# Designing a nanobody against a Clostridium perfringens IrrE-like protein

The target is an IrrE N-terminal-like domain-containing protein from Clostridium perfringens, possibly a single domain of it. The site consists mostly of strands and loops, with hydrophobic side chains set among polar and charged ones. All structures and binding outcomes here are computed predictions, and none comes from an experiment.

Target sequence: MKIKNLVNELIKKYETRDPFILAKAKGIRICKENLGNLYGYSSTYKREMSIHINSKYSEEIQKLVCAHELAYLLMYPKETCHIVFDLSTSNNPDFEKYIKIFMNHLIVSDDILDKFF

Starting nanobody (VHH): QVQLVETGGGLVQPGGSLRLSCTASGFTGSILQMNWVRQAPGKGLEWLSSINWRTGSKTYADSVKGRFTISRDNAKNTLYLQMNSLQPDDTAVYFCARLSNGDNGRARLYWGQGTQVTVSS

In silico complex, binder last:
């Protein structure tokens, strides 16, 4: 409903589903760094938004973390920090249901569709 | 240079209580958020609780809600975790994690070394 419209507006405006490109287009700073066992985190401070992604994980995991934190920053802009311990658990578990809805609308595997055509 | 140190871990019987502390040194930036995280043997990290340092707003994982209490001492910039009704599956290394401004004004997450909590019957 509202989440689907938000995602569709992003995709239409920026002509991409790539969460890295979308994040940069929204003025969100992307930082890839070694974060130990943590998948990533995002923060908002003085209207500066950032997504920090653990560089030790695969590109596919990094893309999913980026999409996950992009959803958080866009849907919950008043929160200071969101920490990802895996793709199903975070320090704001009440929001995780809606974050997954955002991700499901954004991260559609076009590779599957390409295989049928 | 910057350091977070957790203390207060140890061996406790099921049903017992422990209070963990997290102290900091070497930080020049403001605290934005503090977190408690644990790692059981052979498992991944599990978030337990967070506190927004400016507002005092607290959140808890469902697995510890009602048993664990996050708190702080603003004068000492010290973070606490009161753990009650401990069970064997609470056995883990417990870490504090601090979101703070760095020298460049950018927020960064810092981790402590951890303290061992063992709950054994």
């Amino acid at each position: 409903m509202k989440i689907k419209n938000l995602v569709n507006e992003l995709i239409k405006k920026y002509e991409t589903r790539d969460p890295f490109i979308l994040a940069k287009a929204k003025g969100i700073r992307i930082c890839k760094e070694n974060l130990g066992n943590l998948y990533g985190y995002s923060s908002t401070y003085k209207r500066e938004m950032s997504i920090h992604i653990n560089s030790k994980y695969s590109e596919e995991i990094q893309k999913l973390v980026c999409a996950h934190e992009l959803a958080y920053l866009l849907m919950y802009p008043k929160e200071t920090c969101h920490i990802v311990f895996d793709l199903s658990t975070s320090n704001n578990p009440d929001f995780e249901k809606y974050i997954k809805i955002f991700m499901n609308h954004l991260i559609v595997s076009d590779d599957i569709l390409d295989k049928f055509f | 240079q910057v350091q977070l140190v957790e203390t207060g871990g140890g061996l406790v019987q099921p049903g017992g209580s422990l209070r963990l502390s997290c102290t900091a040194s070497g930080f020049t930036g403001s605290i934005l958020q503090m977190n408690w995280v644990r790692q059981a043997p052979g498992k991944g990290l599990e978030w337990l609780s967070s506190i927004n340092w400016r507002t005092g707003s607290k959140t808890y994982a469902d697995s510890v809600k009602g048993r664990f209490t996050i708190s702080r001492d603003n004068a000492k910039n010290t973070l606490y975790l009161q753990m009650n009704s401990l069970q064997p599956d609470d056995t883990a290394v417990y870490f504090c994690a601090r979101l703070s401004n760095g020298d460049n004004g950018r927020a960064r997450l810092y981790w402590g070394q951890g303290t061992q909590v063992t709950v054994s019957s």

Numbering runs sequentially along each chain and follows no antibody scheme. At the start, binder framework residues Val37, Leu45 and Trp47 gather around target Phe85, while the binder's third variable loop, CDR3, meets target Arg29, Tyr41, Tyr45, Cys81 and Ile83. Each variant is made from, and compared with, the current lead, meaning the best design so far.

## CDR2, CDR1 and the CDR3 stretch along the target's strands

Q: What does S50N do in the binder's CDR2?

A: It is predicted to diminish binding. Binder Ser50 only grazes target Asn91, and the asparagine variant cannot be placed reliably, so the cause is unclear.

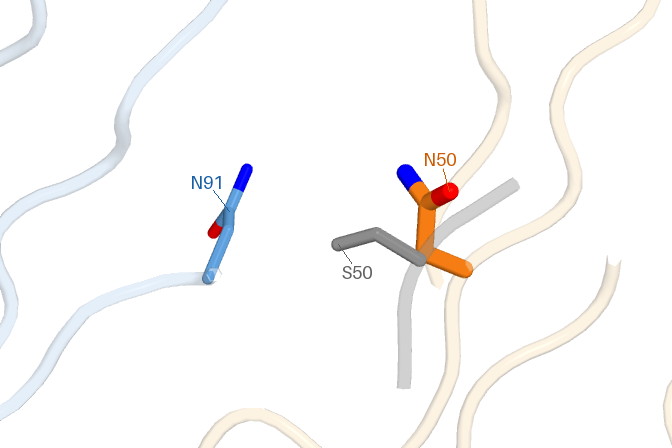
S50N near target Asn91, with the old side chain gray, the new one orange and target residues blue. Each close-up shows one of several predicted models, with close polar atoms joined by dashes; the text follows the consensus of the predictions, so the two can differ.

Q: How does R106L in CDR3 fare?

A: This variant is predicted to bind more tightly and becomes the current lead. Binder Arg106 holds a positive charge close to target Arg29. Leucine lies against Arg29 and target Ser50, probably keeping useful contact without the repulsion. Binder Ala107 also gains a backbone hydrogen bond to target Ser43, while binder Asn101 loses its bond to target Tyr45.

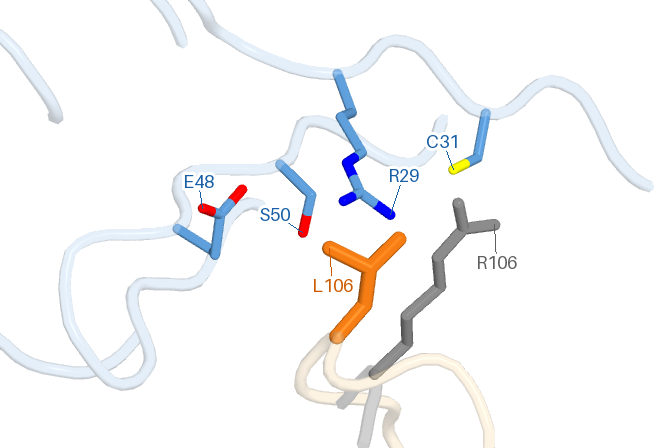
R106L with target Arg29, Cys31, Glu48 and Ser50.

Q: What about L32I in CDR1?

A: Predicted binding is about the same, so leucine stays. Both isomers rest against target Tyr45, and the return of binder Asn101's hydrogen bond to that tyrosine brings no clear advantage.

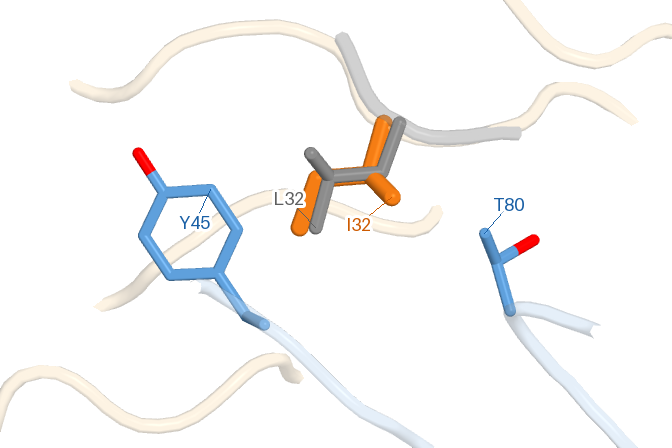
L32I with target Tyr45 and Thr80.

Q: What follows from Q33L+R108K, in CDR1 and CDR3?

A: The pair is expected to hurt. Leucine sits more closely against target Cys81 and Ile83 than glutamine does, but lysine lacks binder Arg108's salt bridge to target Glu33. Other contacts shift both ways, and neither replacement can be blamed alone.

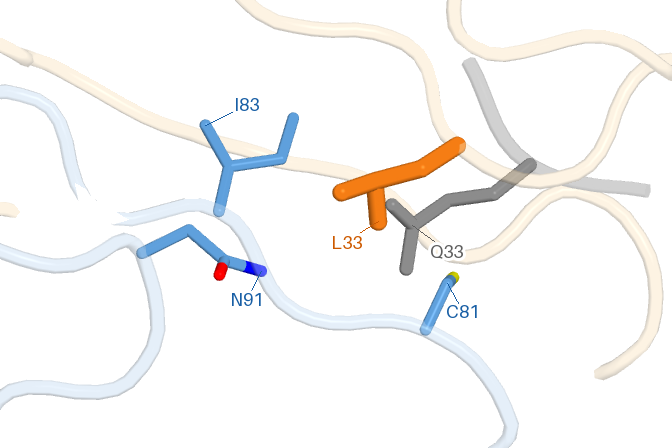
Q33L with target Cys81, Ile83 and Asn91.

Q: How does R108W compare?

A: The calculation has no clear preference, and the current lead stands. Tryptophan gives up the salt bridge to target Glu33 and leans on target His52, apparently an even trade.

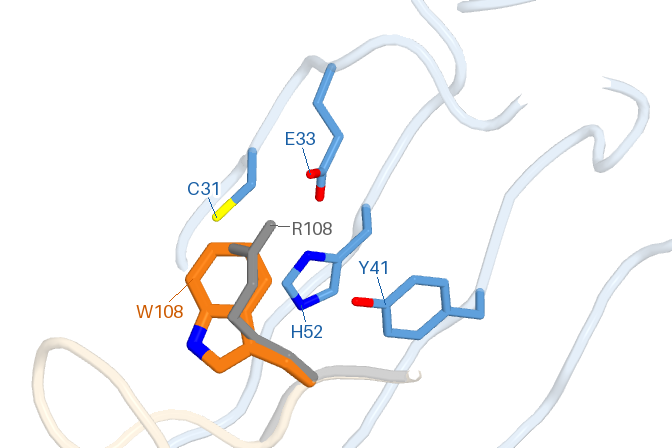
R108W with target Cys31, Glu33, Tyr41 and His52.

Q: What does L109E do at the next CDR3 position?

A: It is expected to reduce affinity sharply. Binder Leu109 nestles against target Tyr41 and Ile83 and forms a backbone hydrogen bond to Tyr41. The variant has no dependable modelled complex, but burying a charge in this hydrophobic spot is probably costly.

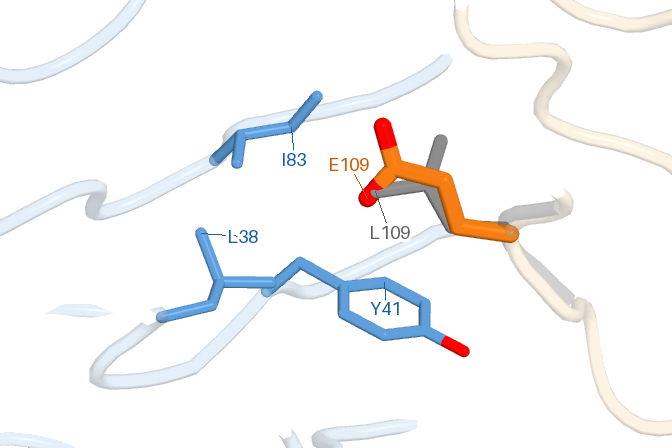
L109E laid onto the earlier design's pose, with target Leu38, Tyr41 and Ile83.

Q: What happens with L106N?

A: This variant is predicted to bind more weakly. Asparagine hydrogen-bonds to target Arg29 but loses leucine's close fit against Arg29 and target Ser50, and the bond from binder Ala107 to target Ser43 disappears. Nonpolar contact seems more valuable here than the new hydrogen bond.

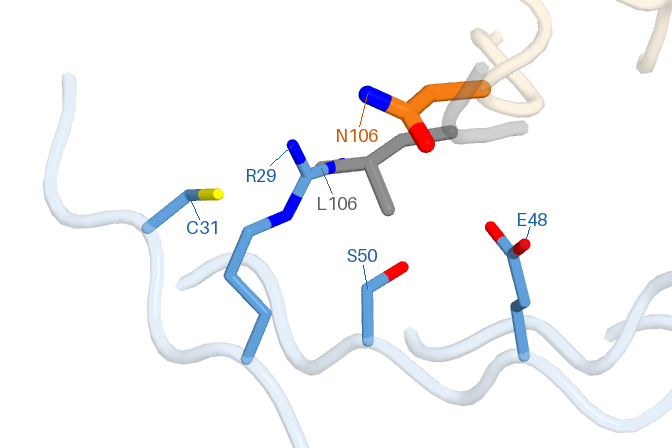
L106N with target Arg29, Cys31, Glu48 and Ser50.

Q: How does R108Q+L109Y fare?

A: It is strongly disfavored by the calculation, which finds no trustworthy placement. Glutamine removes the charge that pairs with target Glu33, and tyrosine may be too bulky beside target Tyr41 and Ile83. Their effects cannot be separated.

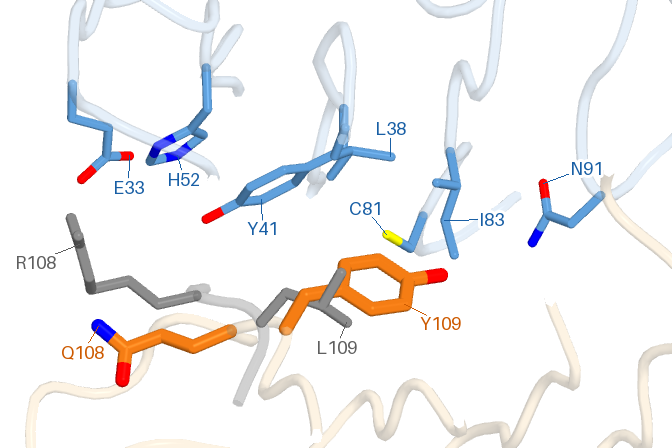
R108Q+L109Y with target residues including Glu33, Tyr41 and Ile83.

## CDR1 and CDR3 around target Tyr45 and Tyr41

Q: What comes of G29N+N101G, in CDR1 and CDR3?

A: Together they are predicted to boost binding, and both join R106L in the current lead. Binder Asn101 lies against target Tyr45, whereas the new Gly101 and Asn29 only brush it; the old Gly29 makes no steady contact. Binder Ala107 now settles against Tyr45, though its bond to target Ser43 is lost, as is binder Arg108's salt bridge. The loop may fit better, but neither replacement earns the credit alone.

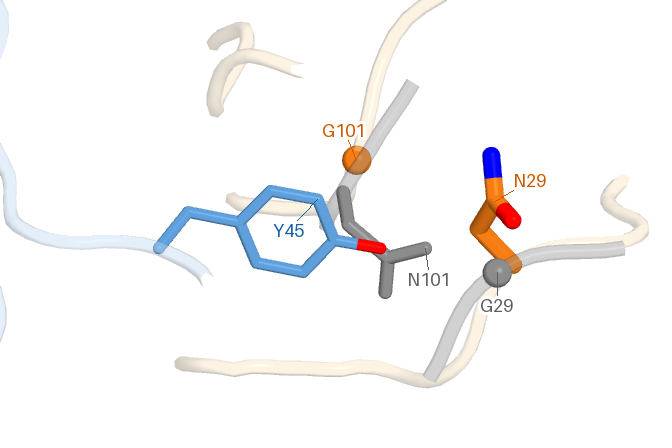
G29N+N101G with target Tyr45.

Q: What does R108K do by itself?

A: Expected affinity hardly changes, so arginine stays. In this lead either side chain merely skims target Tyr41, and there is no salt bridge left to lose.

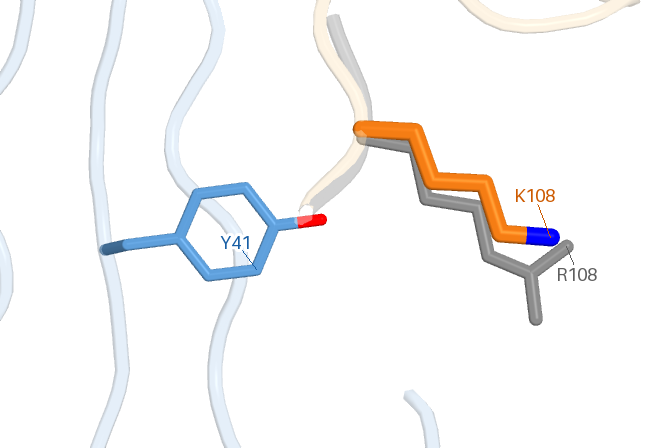
R108K with target Tyr41.

Q: And L109N?

A: The variant is predicted to bind far more weakly and yields no reliable complex. Asparagine is near leucine's size and uncharged, which suggests that polarity alone is poorly tolerated against target Tyr41 and Ile83.

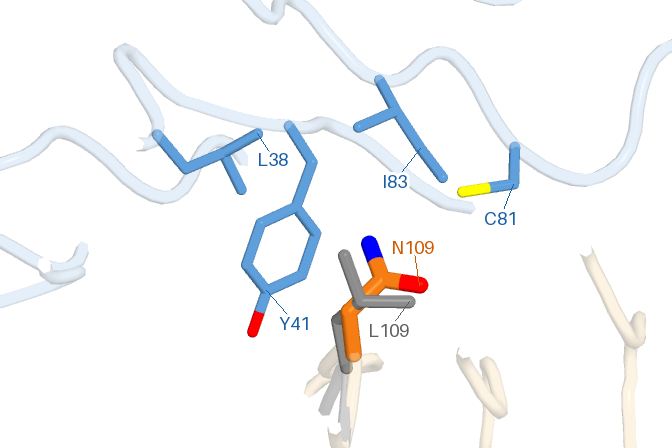
L109N laid onto the earlier design's pose, with target Leu38, Tyr41, Cys81 and Ile83.

Q: What is the effect of Q33A+L106S?

A: The combination is expected to reduce affinity. Serine makes only glancing contact with target Arg29 and Ser50, where leucine fits closely. Alanine keeps a light touch on target Cys81 but loses glutamine's reach toward Ile83 and Asn91. Either shortened side chain could contribute.

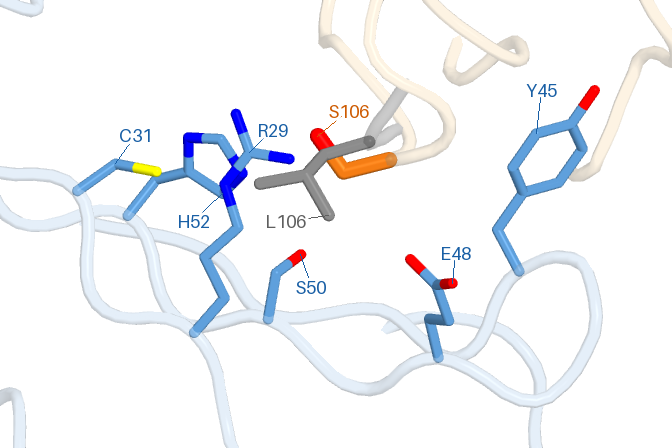
L106S with target residues including Arg29, Tyr45, Ser50 and His52.

Q: How does L106I+L109M compare?

A: The calculation disfavors it. Methionine preserves leucine's contacts with target Tyr41 and Ile83, while isoleucine keeps target Arg29 but loses the fit against target Ser50. Both remain hydrophobic, so shape probably matters at one or both positions.

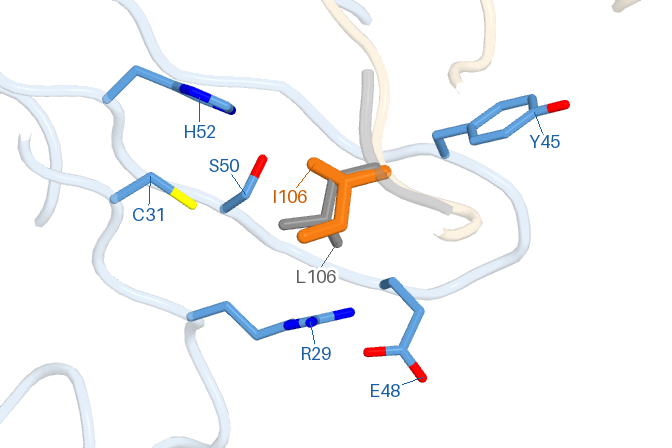
L106I with target residues including Arg29 and Ser50.

Q: What about A107N+R108F in CDR3?

A: This pair is expected to hurt greatly. In the current lead, binder Ala107 rests on target Tyr45 and makes a backbone hydrogen bond to target His52, while binder Arg108 only grazes target Tyr41. The replacements may crowd this stretch, but the variant's position is too uncertain to tell.

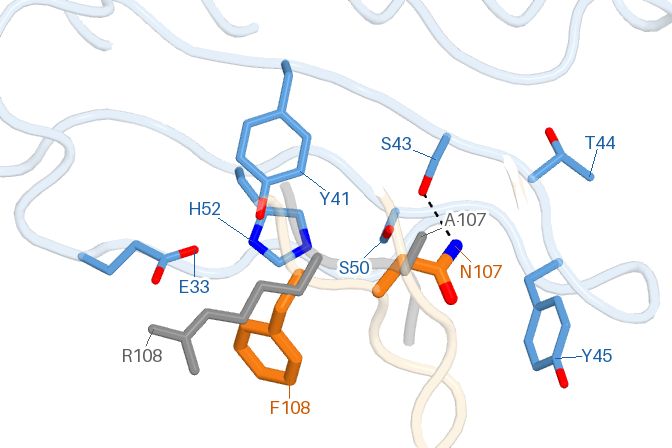
A107N+R108F with target residues including Tyr41, Tyr45 and His52.

## CDR1 and CDR2 near target Asn91

Q: What does N35L do in CDR1?

A: It is expected to enhance affinity and is carried into the current lead. Asparagine scarcely reaches target Ile83 and Asn91, whereas leucine fits against both, plausibly extending the hydrophobic contact around Ile83. Binder Gln33 also closes on target Cys81 and hydrogen-bonds to Asn91. Binder Asn52 loses its bond to target Thr80, and binder Ala107 its close contact with target Tyr45.

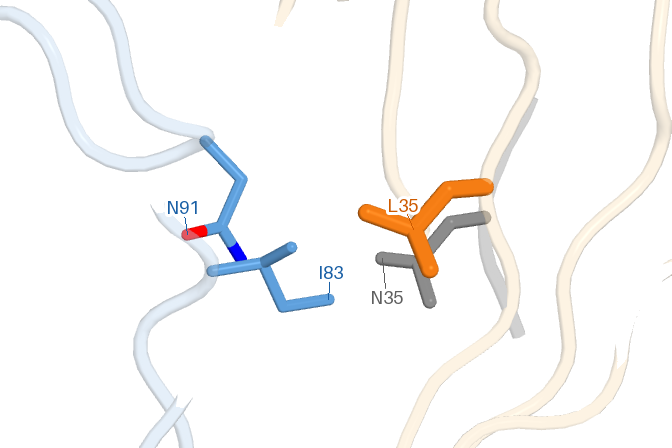
N35L with target Ile83 and Asn91.

Q: How does T59Y in CDR2 fare?

A: It is predicted to diminish binding. Threonine lightly touches target Asn91, and tyrosine finds no lasting contact. So small a difference does not clearly explain the result.

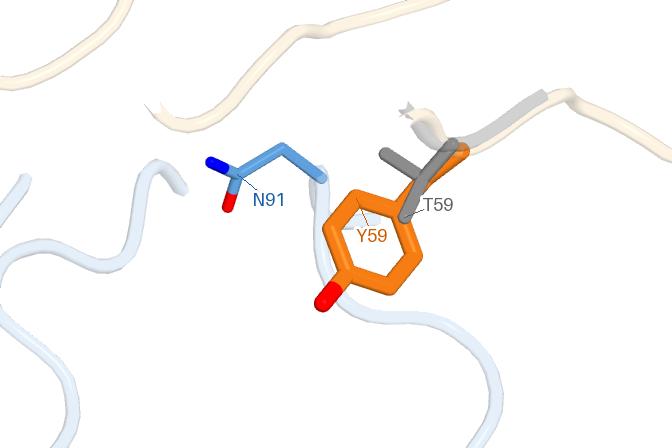
T59Y with target Asn91.

## The middle of CDR3

Q: What happens with G101K+A107P?

A: The variant is predicted to bind much more weakly, with no credible bound arrangement. Proline restricts the backbone and lacks an amide hydrogen, so it could disrupt alanine's bond to target His52. Lysine adds bulk and charge where glycine brushes target Tyr45. Either may be responsible.

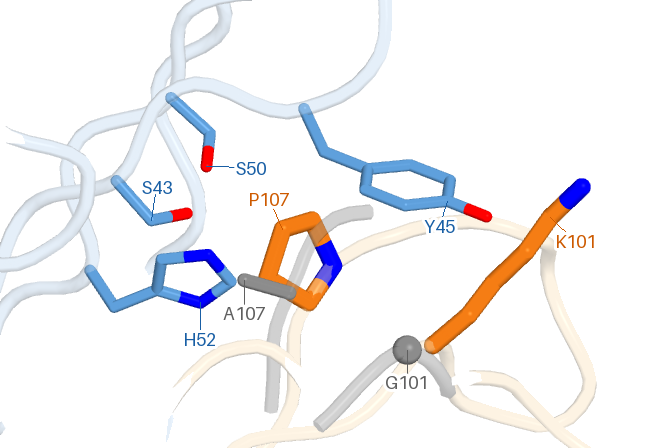
G101K+A107P with target Ser43, Tyr45, Ser50 and His52.

Q: What is the effect of G105Y?

A: It is disfavored by the calculation. Glycine skims target Tyr45, while tyrosine lies against target Lys46, and binder Arg108 regains its salt bridge to target Glu33. However, binder Leu106 loses its fit against target Ser50. That loss, or reduced loop flexibility, may outweigh the gains.

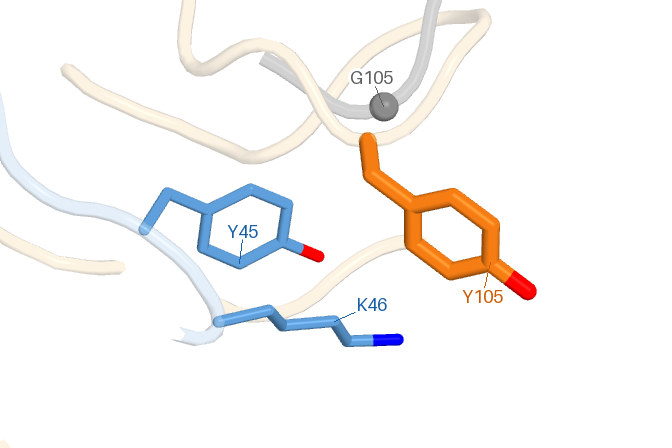
G105Y with target Tyr45 and Lys46.

## The whole interface

The best design in the series carries G29N+N35L+N101G+R106L. It is predicted to bind far more tightly than the start, with moderate confidence in the modelled interface.

Final nanobody: QVQLVETGGGLVQPGGSLRLSCTASGFTNSILQMLWVRQAPGKGLEWLSSINWRTGSKTYADSVKGRFTISRDNAKNTLYLQMNSLQPDDTAVYFCARLSGGDNGLARLYWGQGTQVTVSS

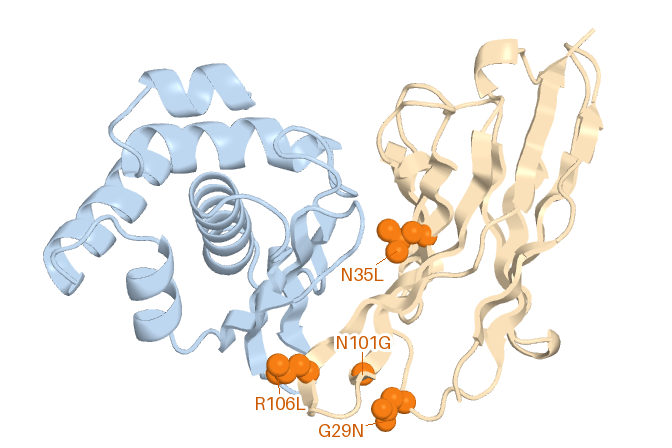
The final complex, with the target pale blue, the binder pale orange and side chains that differ from the start as orange spheres.

The predictions favor a largely hydrophobic binding face. On the binder, they prefer leucine at 109 against target Tyr41 and Ile83, at 106 against target Arg29 and Ser50, and at 35 against target Ile83 and Asn91. Backbone hydrogen bonds join binder Ala107 and Leu109 to target His52 and Tyr41. Binder Val37, Leu45, Trp47, Leu99 and Trp111 supply further nonpolar contact, though no variant tests them.

The calculations tolerate isoleucine at binder position 32 and tryptophan or lysine as single replacements at 108, and they favor Asn29 with Gly101 as a pair. They argue for keeping binder Ser50, Thr59, Gly105 and, less certainly, Gln33 and Ala107. They weigh against a positive charge or a short polar side chain at 106 and, most strongly, against a polar or charged side chain at 109.